# A minibinder against a DUF6334 family protein from Methylocystis

Target sequence: MNSERFERNRDSDLDIRQLAHQEISGIRLYGAVDSPSADGVLLELQDSSVSIAINHDDDSLYWKKGNIFPQDDGQIEKTTTGLQNYFGVIVFIWAMRNQGGCLDALQIEVLSKEGGYKTLQFMGAASMISLHSLVAMPVELLAP

Starting binder, 76 residues: SETRKFTLWVRVDDFSDDLKVKATSDDGSKVSKTVKVKDVSESNPFVKVELDLEVDEDYEVTVKDGDDVFEYTLFN

Structure prediction before any mutation:
Amino acid sequence: MNSERFERNRDSDLDIRQLAHQEISGIRLYGAVDSPSADGVLLELQDSSVSIAINHDDDSLYWKKGNIFPQDDGQIEKTTTGLQNYFGVIVFIWAMRNQGGCLDALQIEVLSKEGGYKTLQFMGAASMISLHSLVAMPVELLAP
Amino acid sequence: SETRKFTLWVRVDDFSDDLKVKATSDDGSKVSKTVKVKDVSESNPFVKVELDLEVDEDYEVTVKDGDDVFEYTLFN
């Protein structure tokens, strides 16, 4: 095992390591209009943006430059609360593969503009992406 | 070599076993520990794993939960 297997998967167009030391200025969630869950995340960075999406065949995560979410009747931006706590510089990244070899989670630590280091995890499962605030006890960050 | 505390949250499916954690850096440094699985449930299945690791080093981490093995890469 080595770090090469987390560098980029087939669906991605950038190496996730390129997010390190970049500054998050926004986080947007996208999902089906009739679902409370998200299946897309847009990270707004200082000079660019990155989409985190899910491969519906195996629930692996992938990342693409720019905003890839269509924002039509099938997929809309979801309302969120508290995500500004995670705006700031990304200091390190954990990437996870499950037993089947699928890249199904990404955890980042951010030096937040709100103060202190904050941990945010993205996890792919059931054709959805869940976000968890990982402080003392994980809290899912998706508002109705 | 300077170290700091890195926190990894591990999602567990088997709540009855402690986690066996091993971290290896690219330069060969190794850290291992056993982490108790407690305060978890189907609705909150995360265990906090804290590791004292060298700054500016990438690590490969394996977490064993009984027969299940999870693999993590730290980009530091």

The site centers on the target's strands. Binder strand 6 pairs with the backbone of target I93, A95 and R97, while strand 1 hydrogen-bonds to target W94, Q107 and Q121. Hydrophobic side chains from both strands cover target F92 and W94.

Structures and outcomes alike are computed, with no assay behind them. Each mutant is compared with its parent, the best design so far.

## N76→K

Problem: What does lysine do at the binder's C-terminus?

Solution: N76→K leaves predicted binding about the same. Asparagine grazes target F92, and lysine only brushes target A20, H21, V91 and F92. Binder T73 loses its packing on target F6. The parent stays.

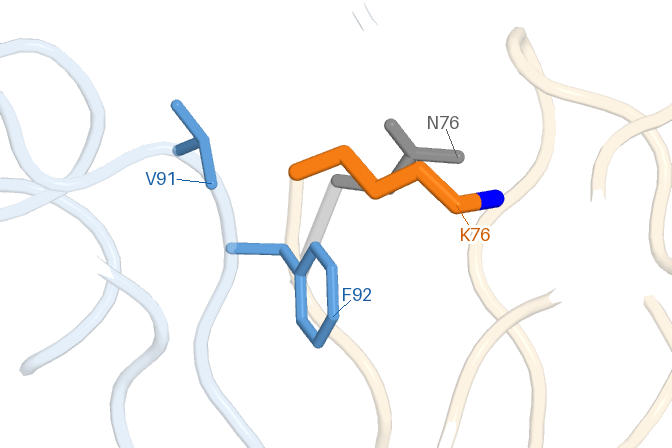
N76→K beside target V91 and F92, with the old side chain gray, the new one orange and target residues blue. Throughout, dashed lines are the polar contacts of just the one model drawn; the text counts only contacts that most of the models share.

## F46→L and L74→Y

Problem: What if strand 4 loses a ring and strand 6 gains one?

Solution: F46→L with L74→Y is predicted to diminish binding. In the parent, F46 rests on target H132 and P138, and L74 on target F92 and W94. The mutant cannot be placed reliably, and neither mutation can be blamed alone.

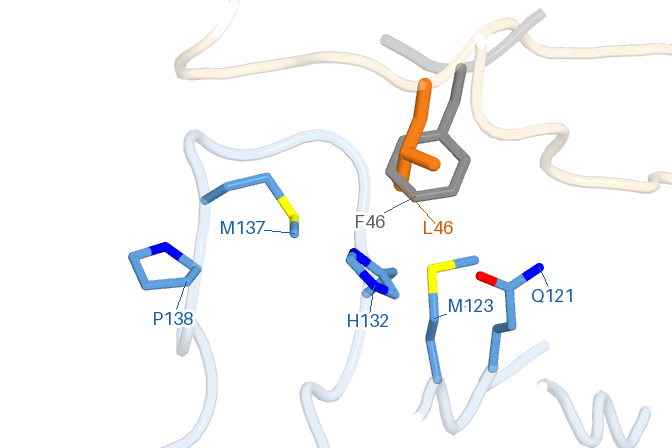
F46→L near target M123, H132 and P138.

## N76→Q

Problem: Does a longer amide at the terminus matter?

Solution: N76→Q is predicted to boost binding and is carried forward. Glutamine skims target H21 as well as F92, but such faint contacts do not explain the gain.

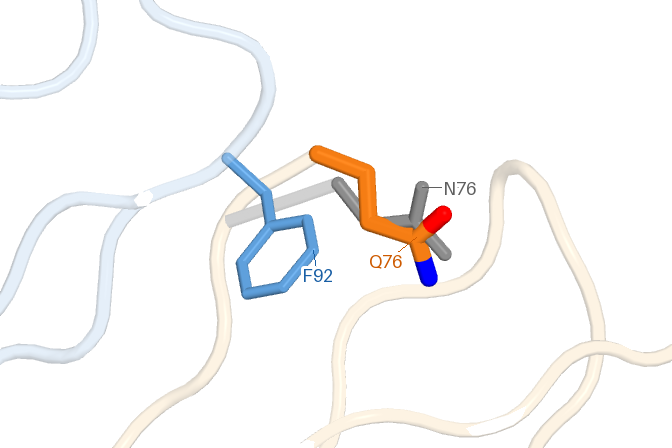
N76→Q beside target F92.

## F46→V

Problem: How does a small, branched side chain fare on strand 4?

Solution: F46→V sharply diminishes predicted binding. Phenylalanine lies against target H132, whereas valine scarcely reaches target L134. Binder W9 loses its hydrogen bond to that leucine's backbone, although W9 and Q76 gain contacts elsewhere. Valine is probably too short to fill the site.

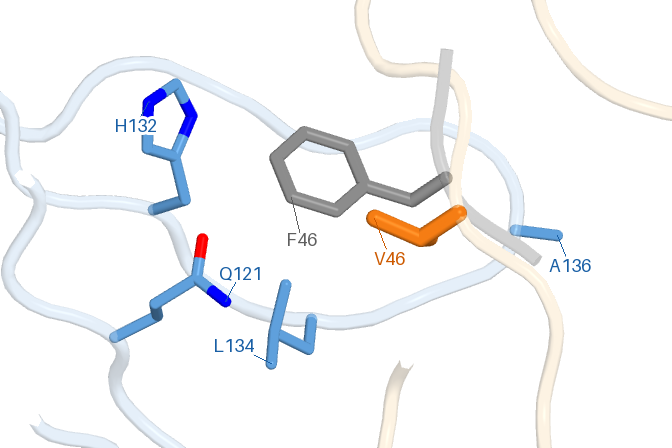
F46→V near target H132 and L134.

## L74→I

Problem: What does leucine's isomer do on strand 6?

Solution: L74→I is predicted to diminish binding greatly. Leucine covers target F92 and W94; with isoleucine, no dependable binding arrangement emerges. Branching next to the backbone may fit these rings poorly.

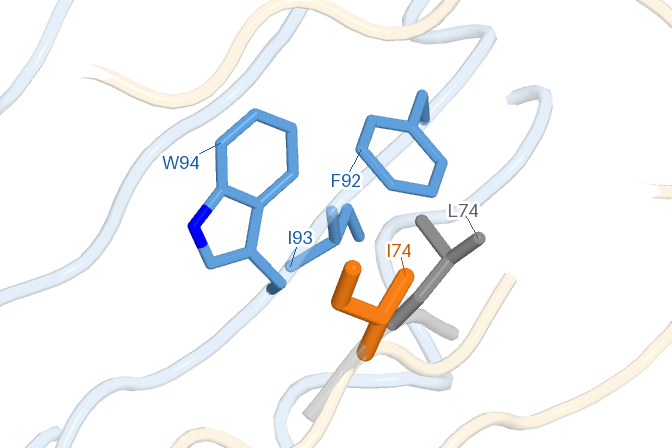
L74→I beside target F92, I93 and W94.

## R4→H

Problem: What follows from histidine early in strand 1?

Solution: R4→H diminishes predicted binding. Histidine keeps arginine's contact with target F92 and adds target Y117, but binder W9 loses hydrogen bonds to target Q107 and L134. Those losses may outweigh the added packing.

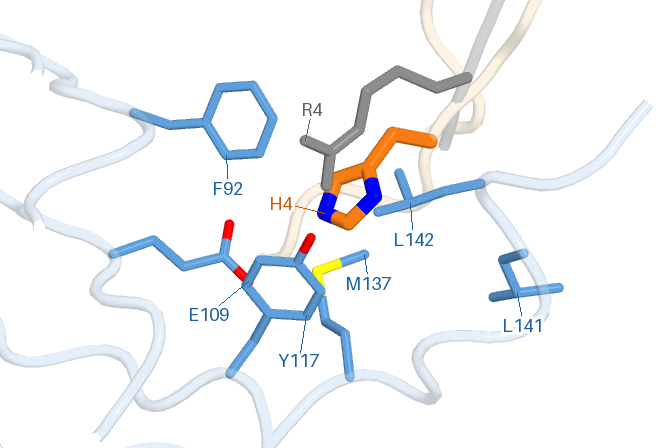
R4→H near target F92 and Y117.

## R4→S and T73→R

Problem: What if arginine leaves strand 1 and appears on strand 6?

Solution: Together, R4→S and T73→R are predicted to boost binding, and both enter the parent. Position 4 lets go of target F92. Position 73 trades a hydrogen bond to target N2 for packing on target F6, still pairing with target A95.

Binder F75 gains target E7 but loses packing on I93. Binder E71's salt bridge to target R5 and binder W9's hydrogen bond to target L134 also disappear. Neither mutation can be credited alone.

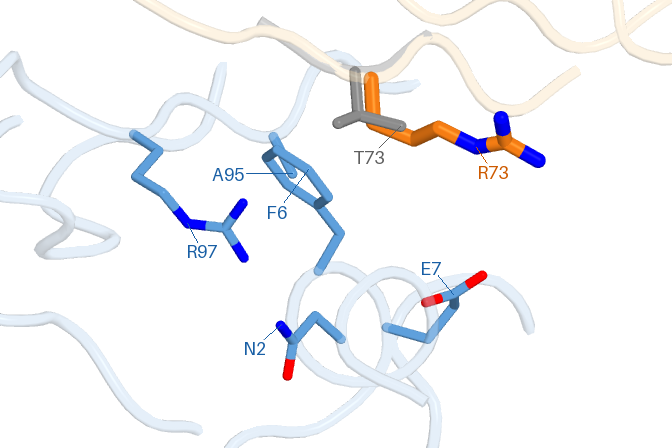
T73→R near target N2, F6 and A95.

## R73→E and F75→Y

Problem: How does strand 6 take a reversed charge and an added hydroxyl?

Solution: Predicted binding diminishes with R73→E and F75→Y. Both positions keep their backbone pairing, while the ring at 75 exchanges packing on target E7 for I93. Binder E71 switches its salt bridge from target R97 to R5. This mutant cannot separate the two effects.

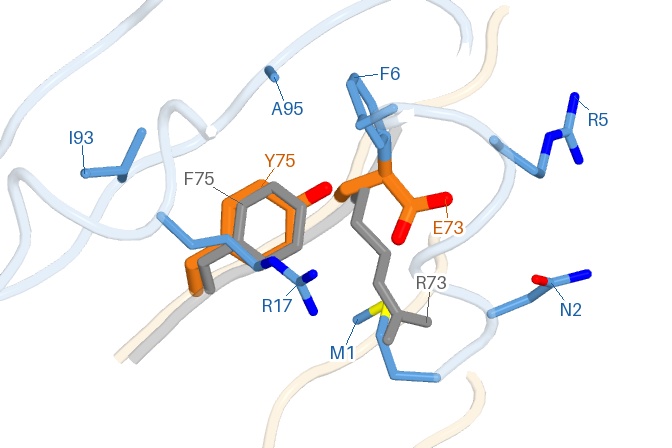
R73→E and F75→Y near target R5, F6, R17 and I93.

## Q76→N

Problem: What happens when the original terminus returns?

Solution: Q76→N is predicted to diminish binding. Glutamine sits against target F92 in this parent, whereas asparagine only grazes target H21 and F92. Binder F75 regains packing on target I93, but glutamine's extra reach seems to matter more.

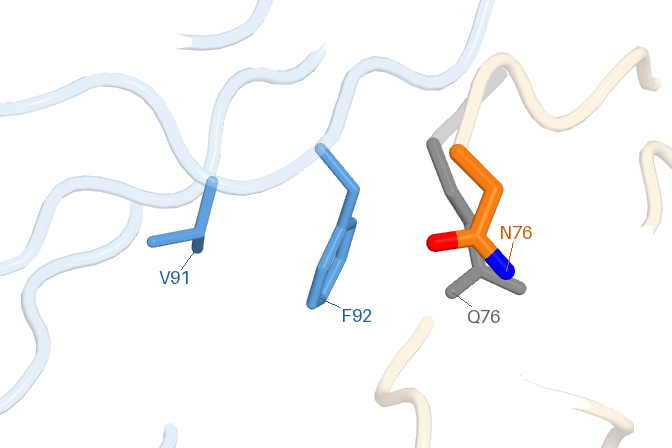
Q76→N beside target V91 and F92.

## L74→I and F75→T

Problem: What do adjacent β-branched residues do on strand 6?

Solution: L74→I with F75→T greatly diminishes predicted binding. The parent's L74 covers target F92 and W94, and its F75 meets target F6, E7, I16 and R17. The mutant's placement is uncertain. Since L74→I is very costly alone, threonine's share is unknown.

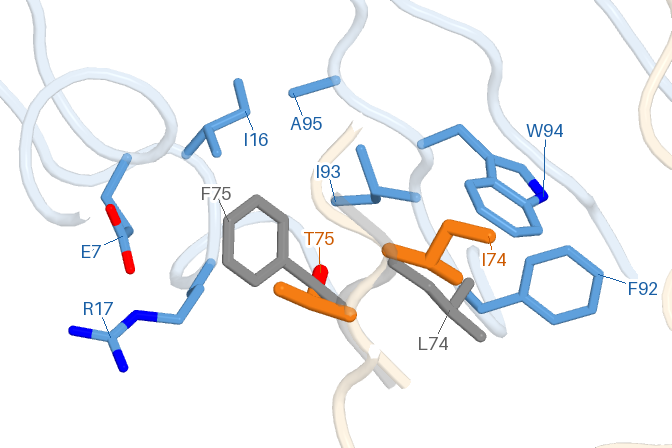
L74→I and F75→T, laid onto the earlier design's pose, near target I16, R17, F92 and W94.

## W9→L

Problem: How does a smaller hydrophobic residue fare on strand 1?

Solution: W9→L boosts predicted binding and joins the parent. Like tryptophan, leucine contacts target L134 and makes backbone hydrogen bonds to target Q107 and Q121. It also nestles against target T119, Q121 and S133.

Binder F46 now reaches target M123 and binder K48 reaches target L134, though binder F70 leaves target N98. Less bulk may let the sheet settle closer.

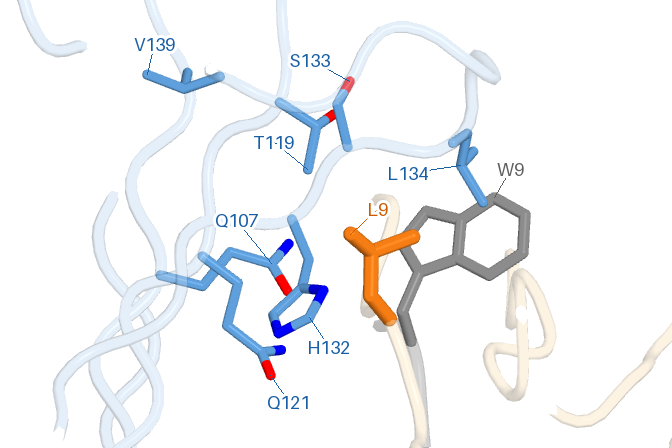
W9→L among target Q107, T119, Q121, S133 and L134.

## F75→Y

Problem: What does a hydroxyl at position 75 do alone?

Solution: F75→Y is predicted to diminish binding. Tyrosine keeps the contacts with target F6, E7, I16 and R17 and adds a hydrogen bond to E7. The contacts do not explain the loss, though stripping water from the hydroxyl may cost more than the bond repays.

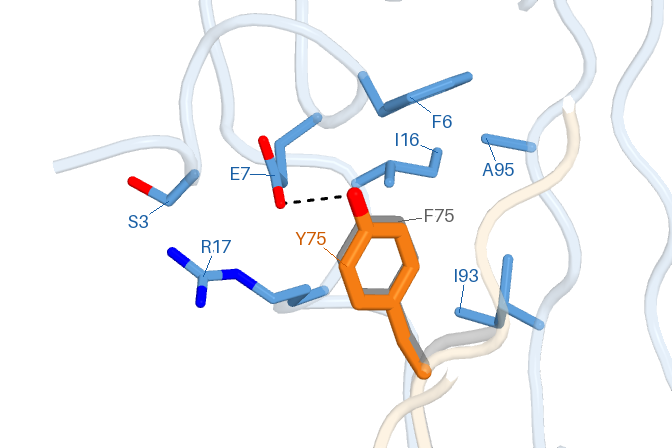
F75→Y among target F6, E7, I16 and R17.

## F70→Y

Problem: What does that substitution do earlier in strand 6?

Solution: With F70→Y, predicted binding is essentially unchanged, and the parent stays. Phenylalanine brushes target R97, and tyrosine brushes target R97 and Q99. The position seems too peripheral for a hydroxyl to matter.

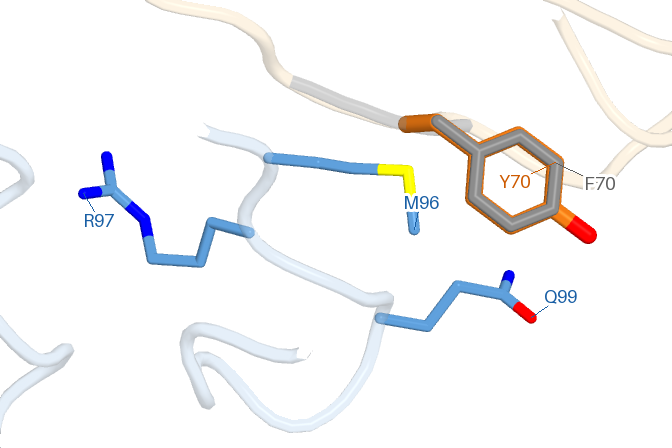
F70→Y near target R97 and Q99.

## L74→A

Problem: What if position 74 carries just a methyl group?

Solution: L74→A is predicted to diminish binding steeply, leaving no reliable pose. Alanine presumably cannot cover target F92 and W94 as leucine does. Alongside the isoleucine result, this suggests that both size and shape count.

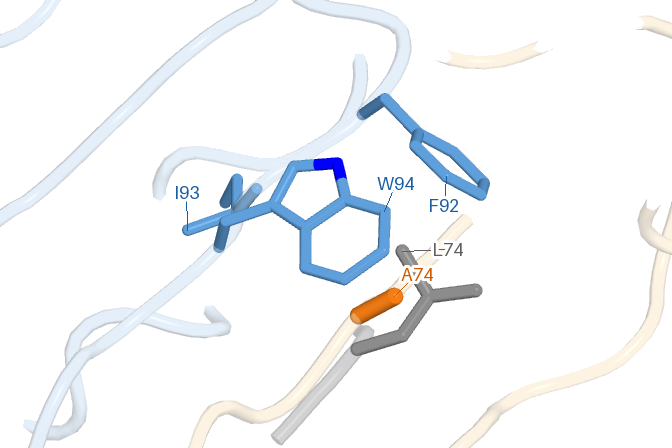
L74→A beside target F92, I93 and W94.

## L8→P

Problem: How does strand 1 respond to proline?

Solution: Predicted binding diminishes greatly with L8→P. Leucine lies on target W94, while proline merely grazes target Q107. Binder T7 loses its backbone hydrogen bond to target W94, and binder R11 leaves target M123. Binder F6 shifts from target F92 to W94, and binder S4 takes up F92. Proline, rigid and lacking a backbone NH, probably distorts the strand.

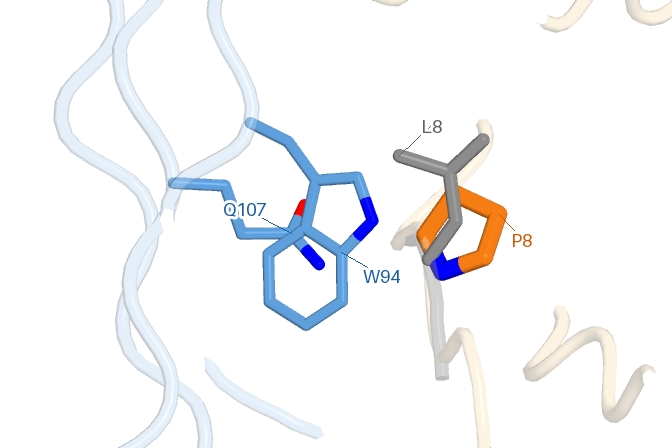
L8→P near target W94 and Q107.

## R73→E

Problem: What does charge reversal at position 73 do alone?

Solution: R73→E diminishes predicted binding. Pairing with target A95 survives, but packing on target F6 goes. Binder E71 loses its salt bridge to target R97, and binder F75 leaves target E7. The acid may unsettle its neighbors.

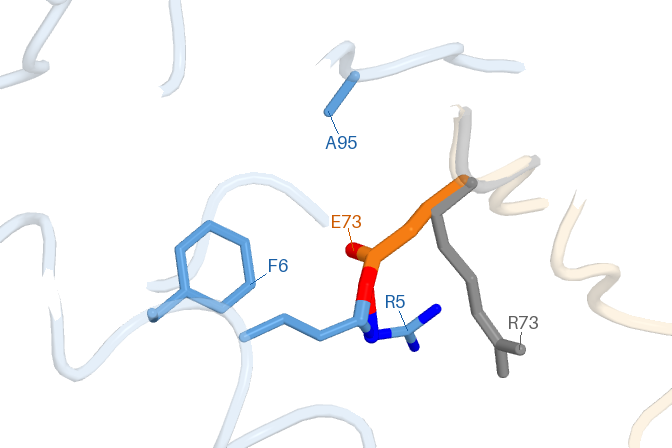
R73→E near target R5, F6 and A95.

## R73→S

Problem: How does a small, neutral residue fare there?

Solution: R73→S is predicted to diminish binding. Serine retains the contacts with target F6 and A95, and binder E71 gains a salt bridge to target R5. However, binder F75 again leaves target E7, so arginine may help hold that region in place.

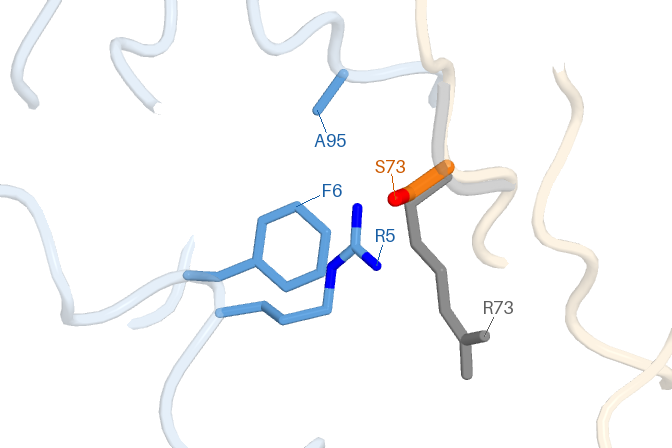
R73→S near target R5, F6 and A95.

## The final design

The best design carries R4→S, W9→L, T73→R and N76→Q. It is predicted to bind far better than the start, with a confidently modelled interface.

Final sequence: SETSKFTLLVRVDDFSDDLKVKATSDDGSKVSKTVKVKDVSESNPFVKVELDLEVDEDYEVTVKDGDDVFEYRLFQ

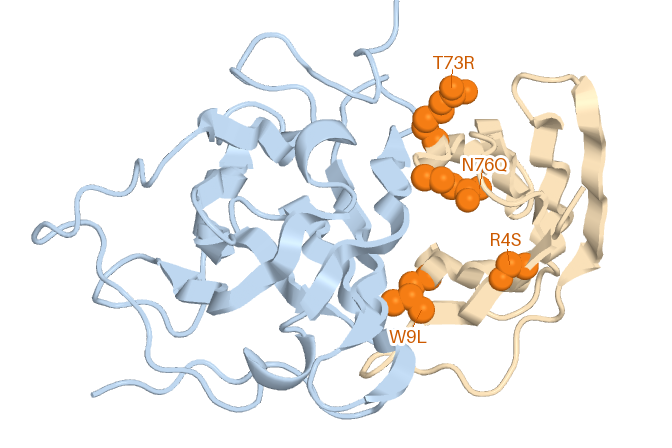
The final complex, with the target pale blue, the binder pale orange and side chains that differ from the start as orange spheres.

## What this target wants

The predictions favor a binder whose strand 6 pairs with target I93, A95 and R97 while strand 1 hydrogen-bonds to target W94, Q107 and Q121. Binder F6, L8, V61, Y72 and L74 form a hydrophobic cover over target F92 and W94, with leucine strongly preferred at 74.

Among the binder residues tried, the predictions favor phenylalanine at 46, against target M123 and H132, and at 75, against target F6, E7, I16 and R17. They also favor leucine at 9, glutamine at 76 and arginine at 73, the last alongside serine at 4. Position 70 accepts phenylalanine or tyrosine.

They disfavor proline at 8, valine at 46 and isoleucine or alanine at 74 most strongly, followed by histidine at 4, glutamate or serine at 73 and tyrosine at 75.